# Interface substitutions in a minibinder against a Rothia tetratricopeptide repeat protein

The starting design was an 87-residue minibinder that rested its first and third helices against a largely helical surface of a tetratricopeptide repeat protein from Rothia. The target sequence may represent a single domain of that protein.

Target sequence: TAWSKIRREKEIDPKTYAQAQLGLGTAYAESGKPDQAIKTWSSISHDDDPKTYADAQLNLGNTYDDLGKLDEAIKTWSSISHDDDPETYA

Starting design: LEELVKFLKDRIEQSESRLRVFESMPSLEKKAARFSKLLSEFKSAVASFAEAVAAQKKGSGKYSEADVKKLRKEAKKKMSELISAAN

The two are predicted to dock like this:
Amino acid sequence: TAWSKIRREKEIDPKTYAQAQLGLGTAYAESGKPDQAIKTWSSISHDDDPKTYADAQLNLGNTYDDLGKLDEAIKTWSSISHDDDPETYA
Amino acid sequence: LEELVKFLKDRIEQSESRLRVFESMPSLEKKAARFSKLLSEFKSAVASFAEAVAAQKKGSGKYSEADVKKLRKEAKKKMSELISAAN
């Protein structure tokens, strides 16, 4: 099924999967479908690819801000600030 | 809007700390230089946005709603560029 195919791709190459989901979410947002964009970007985990996760959280926060949901936007962007903590790079 | 200004200022402090780490590592010299330039631009954008928000709160009329919206967008753009440069 389509779900089985999607799960296989994520398990084999989570980085490429995360990048595809980032692009798909962006396409939804550009088509005026922010709810679907939010859903798609939210499916990307830090474990899939930390760099793509950061981009997804940026897009998510920006989308929340555009919808007038500033508290959600700040919360989302703050998760990126946590990932930027200098102590985690060592 | 004041919450957003506070968030952005906190982000500046975090980014300054991260720059010092990059500067301590000779292998990251180019990244540190690029990050430093972007951080300077981010600080300027946040300062302009914060000034506009404060003036609007006072009712001074110095900044239109469109001016504040533009400054907000610019500050967010610089934040995005800075985060990307750190990766």

On binder helix 1, L4 lay against target L70, F7 against target I74, W77 and S78, and V21 against target Y89, while E3 sat near target D71. On helix 3, R72 and K76 formed salt bridges with target D65, K76 and M79 met target W77, and S80 and I83 covered target L58. Binder I83 also reached target I80, and the terminal N87 leaned on target K51. All structures and effects on binding were computed rather than measured, each outcome reflecting a prediction model's assessment of the interface.

## The target helices around D65 and W77

E3L left predicted affinity about the same and was not kept. Leucine removed a negative charge from the vicinity of target D71 and added a nonpolar contact with target I74. Both changes looked chemically reasonable, but this spot near the start of helix 1 appeared to contribute little.

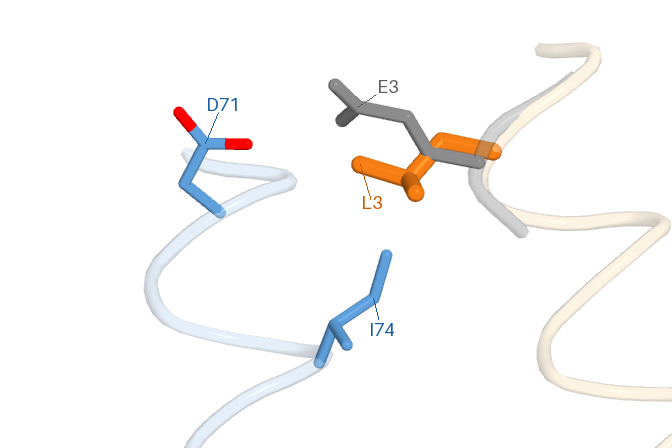
E3L is shown with target D71 and I74, with the old side chain in gray, the new one in orange and target residues in blue. The close-ups each come from a single predicted structure, whose polar contacts are dashed; the description keeps to bonds found in a majority of the models.

The K76R mutant was predicted to bind more tightly and became the best design so far. On helix 3, lysine had paired with target D65 and lain against W77. Arginine preserved those interactions, extended the salt bridging to target D66 and hydrogen-bonded to target N62. Its broad guanidinium group probably suited this polar cluster because it can engage several oxygen atoms at once.

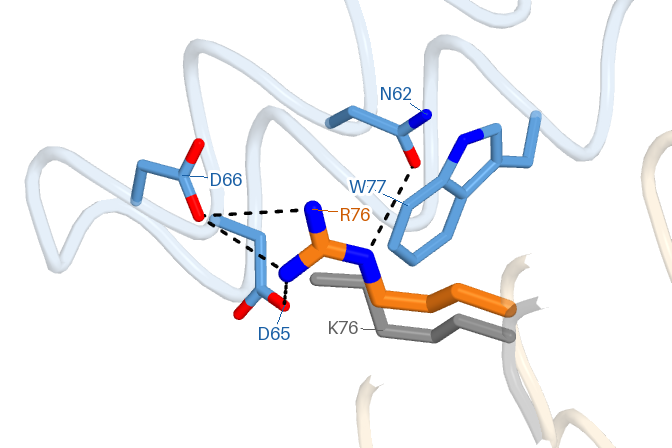
K76R is shown with target N62, D65, D66 and W77.

With R76 in place, E3K made no appreciable difference to predicted affinity and was set aside. Lysine turned the like-charge approach to target D71 into a salt bridge and stayed against target I74. As with leucine, relieving the apparent repulsion brought no evident benefit.

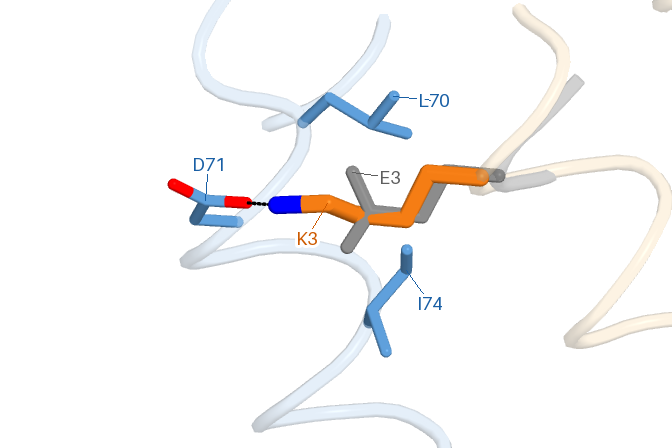
E3K is shown beside target L70, D71 and I74.

Predicted affinity fell sharply with M79V. Methionine had extended from helix 3 to target W77, whereas valine made no consistent contact with the target. Binder F7 also lost target S78, and binder R11 lost a hydrogen bond to the backbone of target W77. The short, branched valine probably left a gap beside the indole ring that loosened the neighboring packing.

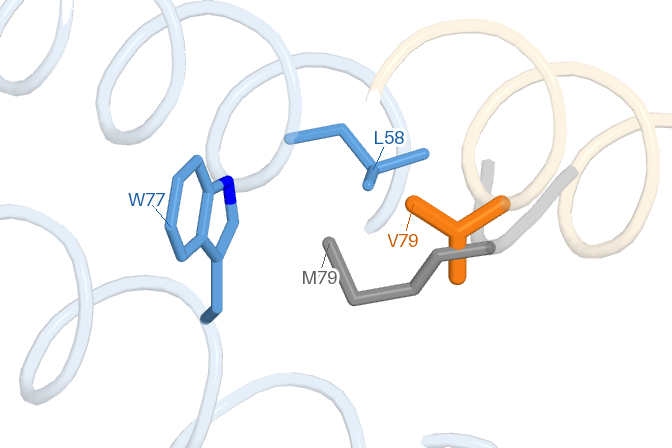
M79V is shown with target L58 and W77.

## The target loop around H82 and the neighboring helices

R18K was computed to be roughly neutral, and arginine was retained. This helix 1 arginine had rested on target D84 and hydrogen-bonded to its backbone, while lysine only grazed target D83. The bond to the loop therefore seemed dispensable.

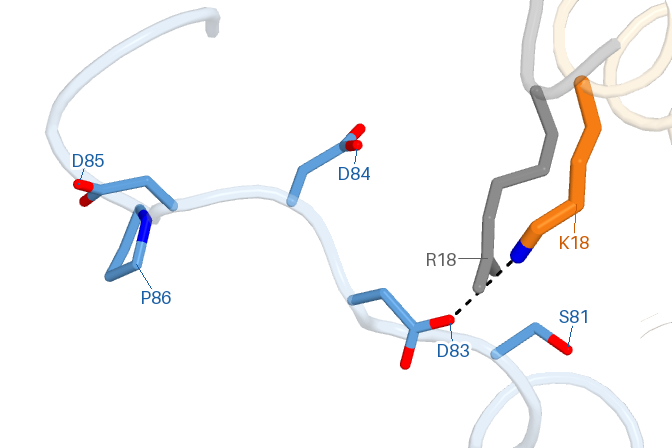
R18K is shown near target S81, D83, D84, D85 and P86.

The R11W mutant was predicted to bind about as tightly as the best design so far and was not adopted. On helix 1, tryptophan replaced arginine's contact with target S81 and its bond to the W77 backbone with packing against target I80 and H82. Binder N87 also gained a backbone hydrogen bond to target K51. The gains may have offset the losses, or neither may have mattered much.

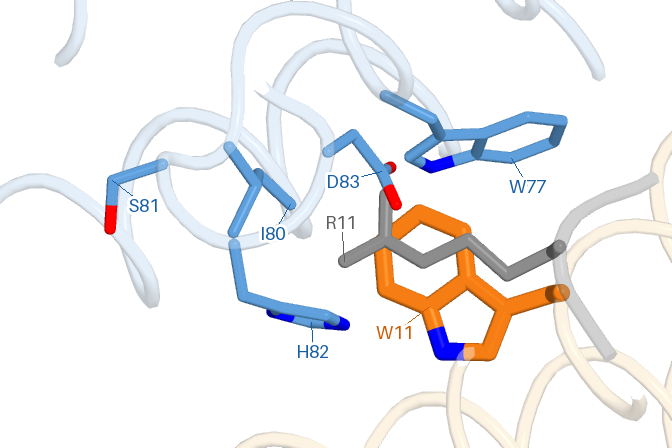
R11W is shown with target W77, I80, S81, H82 and D83.

R72M lowered predicted affinity. The salt bridge from this helix 3 position to target D65 gave way to a glancing contact, and binder R11 lost its bond to the target W77 backbone. Methionine offers length without charge, so the result suggested that the acidic patch favored a positive partner here as well as at binder position 76.

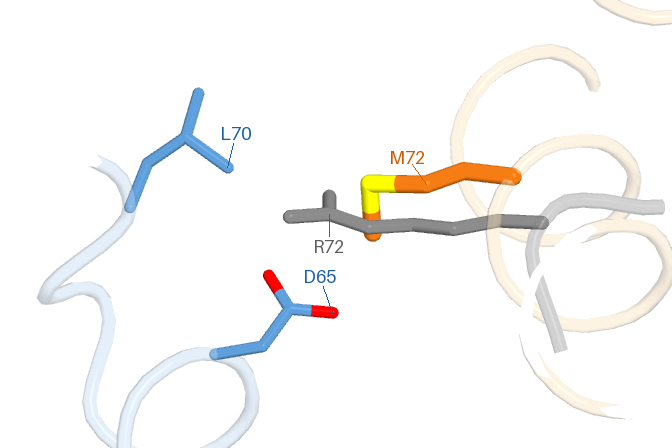
R72M is shown beside target D65 and L70.

Predicted affinity hardly moved with R18M, which was not carried forward. Methionine gave up arginine's interactions with target D84 and merely brushed target H82 and D85. Taken with the lysine mutant, this implied that binder position 18 needed neither the hydrogen bond nor a positive charge.

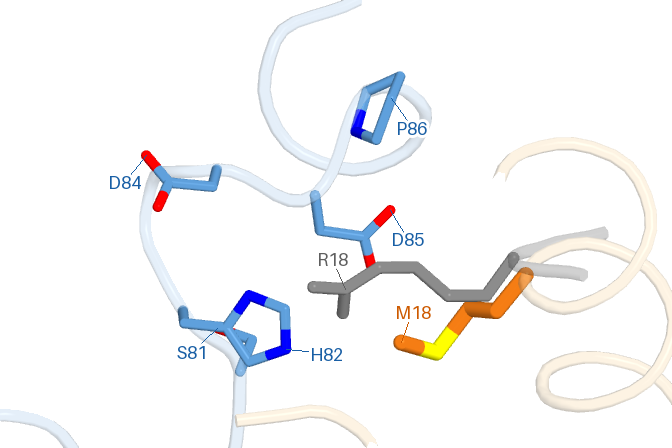
R18M is shown near target S81, H82, D84, D85 and P86.

The double mutant L4Y+S80W was predicted to bind more weakly. On helix 1, tyrosine kept leucine's contacts with target L70 and W77, added I74 and hydrogen-bonded to D65. On helix 3, tryptophan spread beyond serine's contact with target L58 to N59 and N62. The binder shifted, however, and although its K73 gained a salt bridge to target D66, its R11 lost the bond to target W77 and its I83 parted from target I80. The added bulk may have displaced the helices, but neither substitution could be blamed individually.

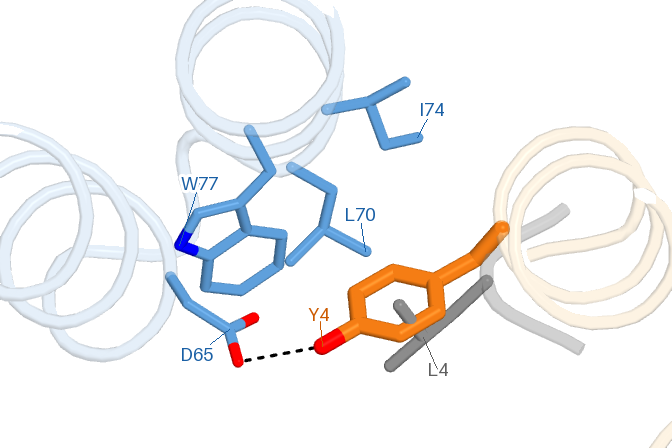
L4Y is shown with target D65, L70, I74 and W77.

V21Y had essentially no effect on predicted affinity, and valine stayed. In the best design so far, this helix 1 residue only skimmed target P86, and tyrosine found no lasting partner. The position appeared too peripheral for a larger ring to help.

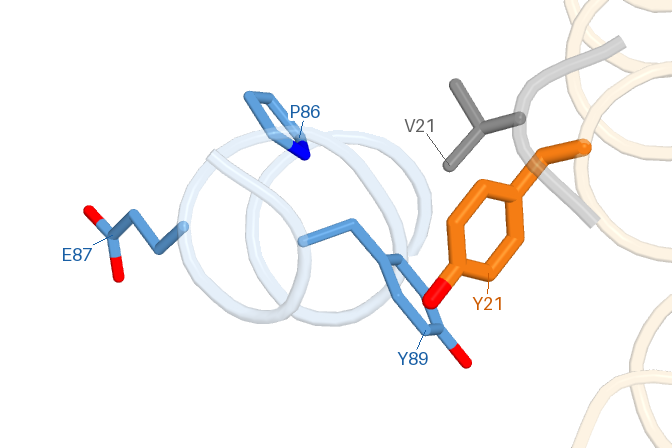
V21Y is shown near target P86, E87 and Y89.

## The target surface from L58 to S81

F7D was computed to be strongly unfavorable. Phenylalanine had projected from helix 1 across target I74, W77 and S78. Aspartate still touched I74 and formed a hydrogen bond to S78, but it no longer reached W77. That bond probably could not repay the lost packing and the cost of removing water from a carboxylate on a nonpolar patch.

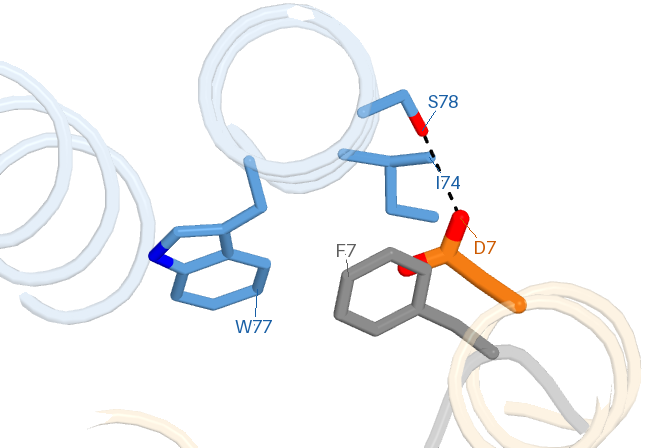
F7D is shown with target I74, W77 and S78.

With E3H, predicted affinity was nearly unchanged, so glutamate remained. Histidine made only faint contact with target D71 and I74, the residues that glutamate had lain beside. Acidic, nonpolar, basic and imidazole side chains had thus all fared similarly at binder position 3.

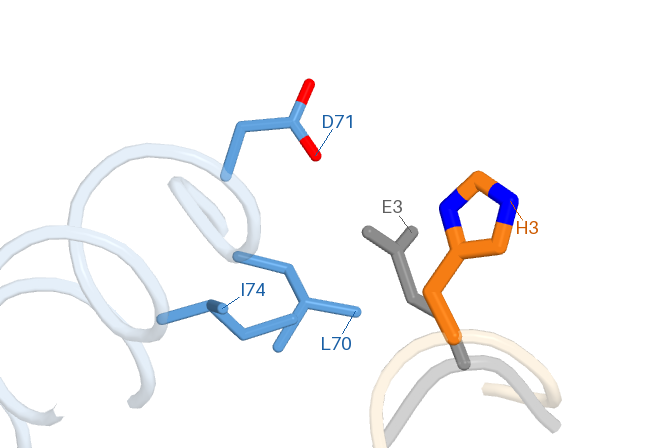
E3H is shown beside target L70, D71 and I74.

Predicted affinity rose with S80R, making K76R+S80R the best design so far. Serine had contacted only target L58, whereas arginine kept that contact and reached from helix 3 to hydrogen-bond with target N59. A flexible hydrocarbon stem with a polar tip plausibly matched a surface where a leucine adjoins an asparagine.

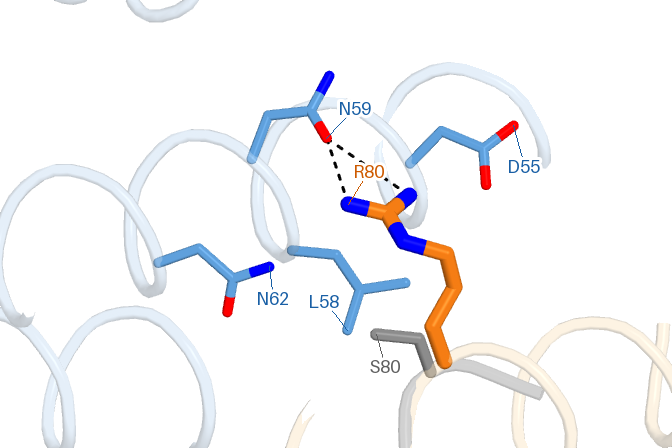
S80R is shown with target D55, L58, N59 and N62.

Q14M produced no clear change in predicted affinity and was dropped. Glutamine at this helix 1 position had lacked a stable partner, and methionine settled against target S81. A small polar loop residue presumably offered little nonpolar surface to bury.

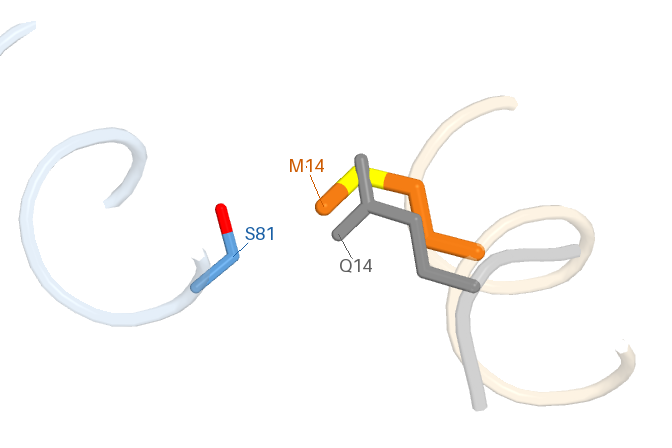
Q14M is shown beside target S81.

## The target's acidic patches and their surroundings

F7M+S84R was computed to be favorable, and both substitutions joined K76R+S80R in the best design so far. Methionine maintained phenylalanine's packing against target I74 and W77, though not S78, and binder L4 gained contact with target I74. Near the end of helix 3, arginine formed a salt bridge with target D55, which serine had scarcely reached. The new charge pair was a plausible contributor, but neither substitution was tested alone, so the gain could not be assigned.

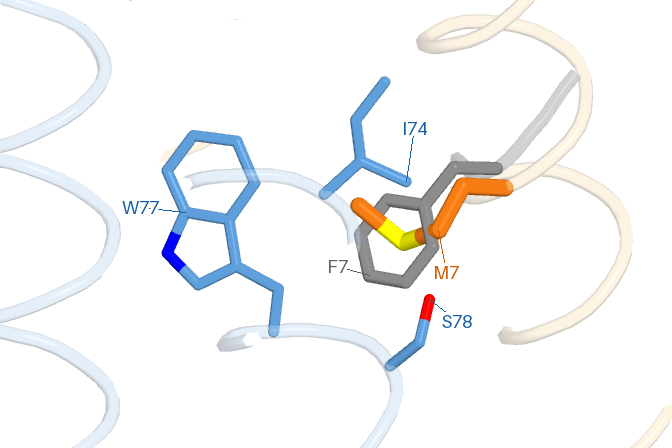
F7M is shown with target I74, W77 and S78.

The R76N mutant was predicted to bind much more weakly. Asparagine remained against target W77 and hydrogen-bonded to D65, but the salt bridges to target D65 and D66 and the bond to N62 disappeared. Binder L4 also lost contact with target L70. Across lysine, arginine and asparagine, this position appeared to reward the combination of reach, positive charge and a broad hydrogen-bonding group.

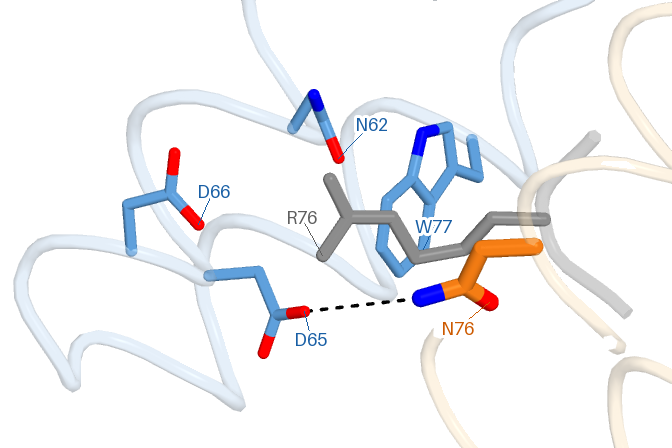
R76N is shown with target N62, D65, D66 and W77.

R80I caused a large drop in predicted affinity. In the best design so far, binder R80 now formed a salt bridge with target D55 in addition to its bond to N59 and its packing against L58. Isoleucine retained only the L58 contact. Binder R84 came to lie on target L58 too, while binder Q14 and N87 lost contacts with target H82 and K51, respectively. Nonpolar packing alone seemed unable to replace arginine's polar interactions.

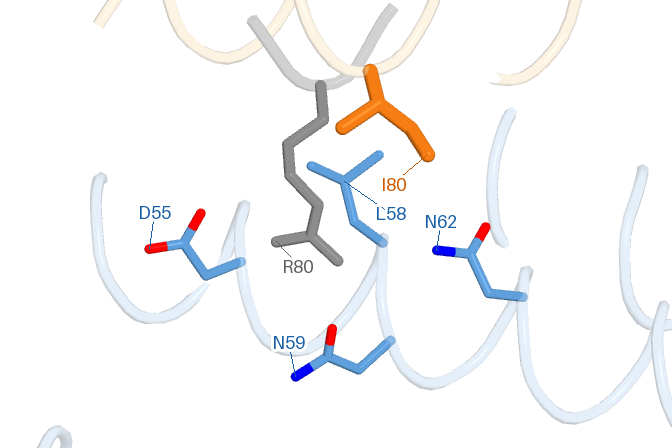
R80I is shown with target D55, L58, N59 and N62.

Predicted affinity was lower for R18A+A86Y. Alanine removed the contact that binder R18 by then made with target H82. At the end of helix 3, where A86 had been unengaged, tyrosine lay against target P86 and hydrogen-bonded to the backbone of target D84. These contacts did not readily explain the decline. Binder position 18 had tolerated lysine and methionine, but alanine was not tested alone, so either substitution or both could have been responsible.

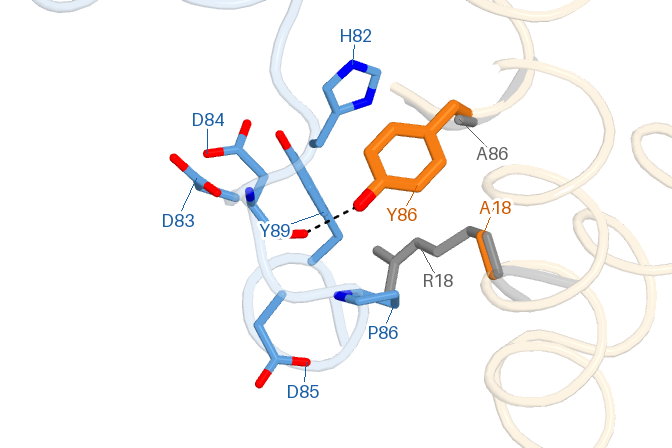
R18A+A86Y is shown near target H82, D83, D84, D85, P86 and Y89.

K73E was computed to be about neutral and was not retained. Lysine on helix 3 had made only marginal contact with target D66, and glutamate had no persistent partner. Tolerance of a charge reversal so close to binder R72 and R76 suggested that positive charge mattered mainly where it directly engaged a carboxylate.

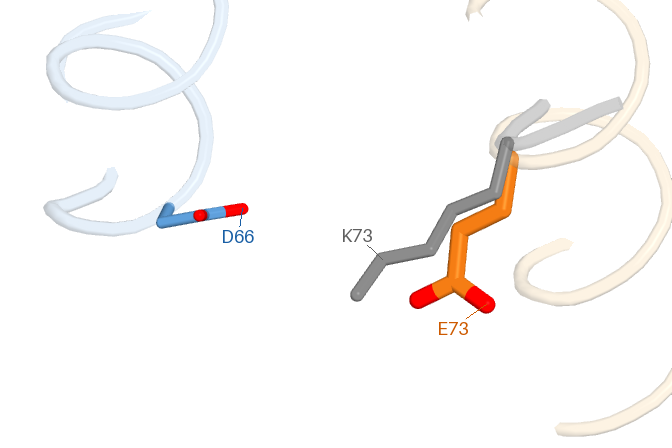
K73E is shown beside target D66.

## The interface as a whole

The best design overall was F7M+K76R+S80R+S84R. It was predicted to bind much more tightly than the starting design, and its interface was modelled with confidence.

Final design: LEELVKMLKDRIEQSESRLRVFESMPSLEKKAARFSKLLSEFKSAVASFAEAVAAQKKGSGKYSEADVKKLRKEARKKMRELIRAAN

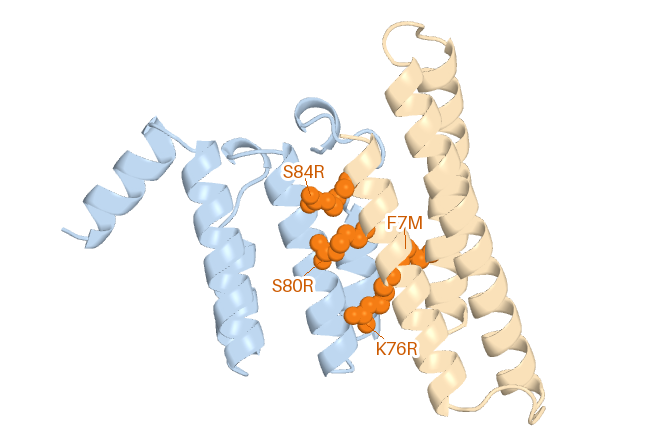
The whole final complex is shown with the target in pale blue, the binder in pale orange and the side chains that differ from the start as orange spheres.

The predictions favored a binder that covered the target's nonpolar patch around W77 and reached the adjacent acidic and amide groups with long, basic side chains. Nonpolar coverage came from methionine at binder position 79 and phenylalanine or methionine at position 7, flanked by L4 and I83. Along helix 3, the favored residue was arginine: at position 72 for target D65, at 76 for target N62, D65 and D66, and at 80 for target D55, L58 and N59. Binder R84, facing target D55, fitted the same pattern, although its contribution was not isolated.

Single substitutions at binder positions 3, 11, 14, 18, 21 and 73 changed predicted affinity little, even when they added contacts. The predictions argued against a short side chain at binder position 79, a carboxylate at position 7, and uncharged replacements for the arginines at 72, 76 and 80. They also disfavored R18A+A86Y and the pairing of bulky aromatic residues at binder positions 4 and 80.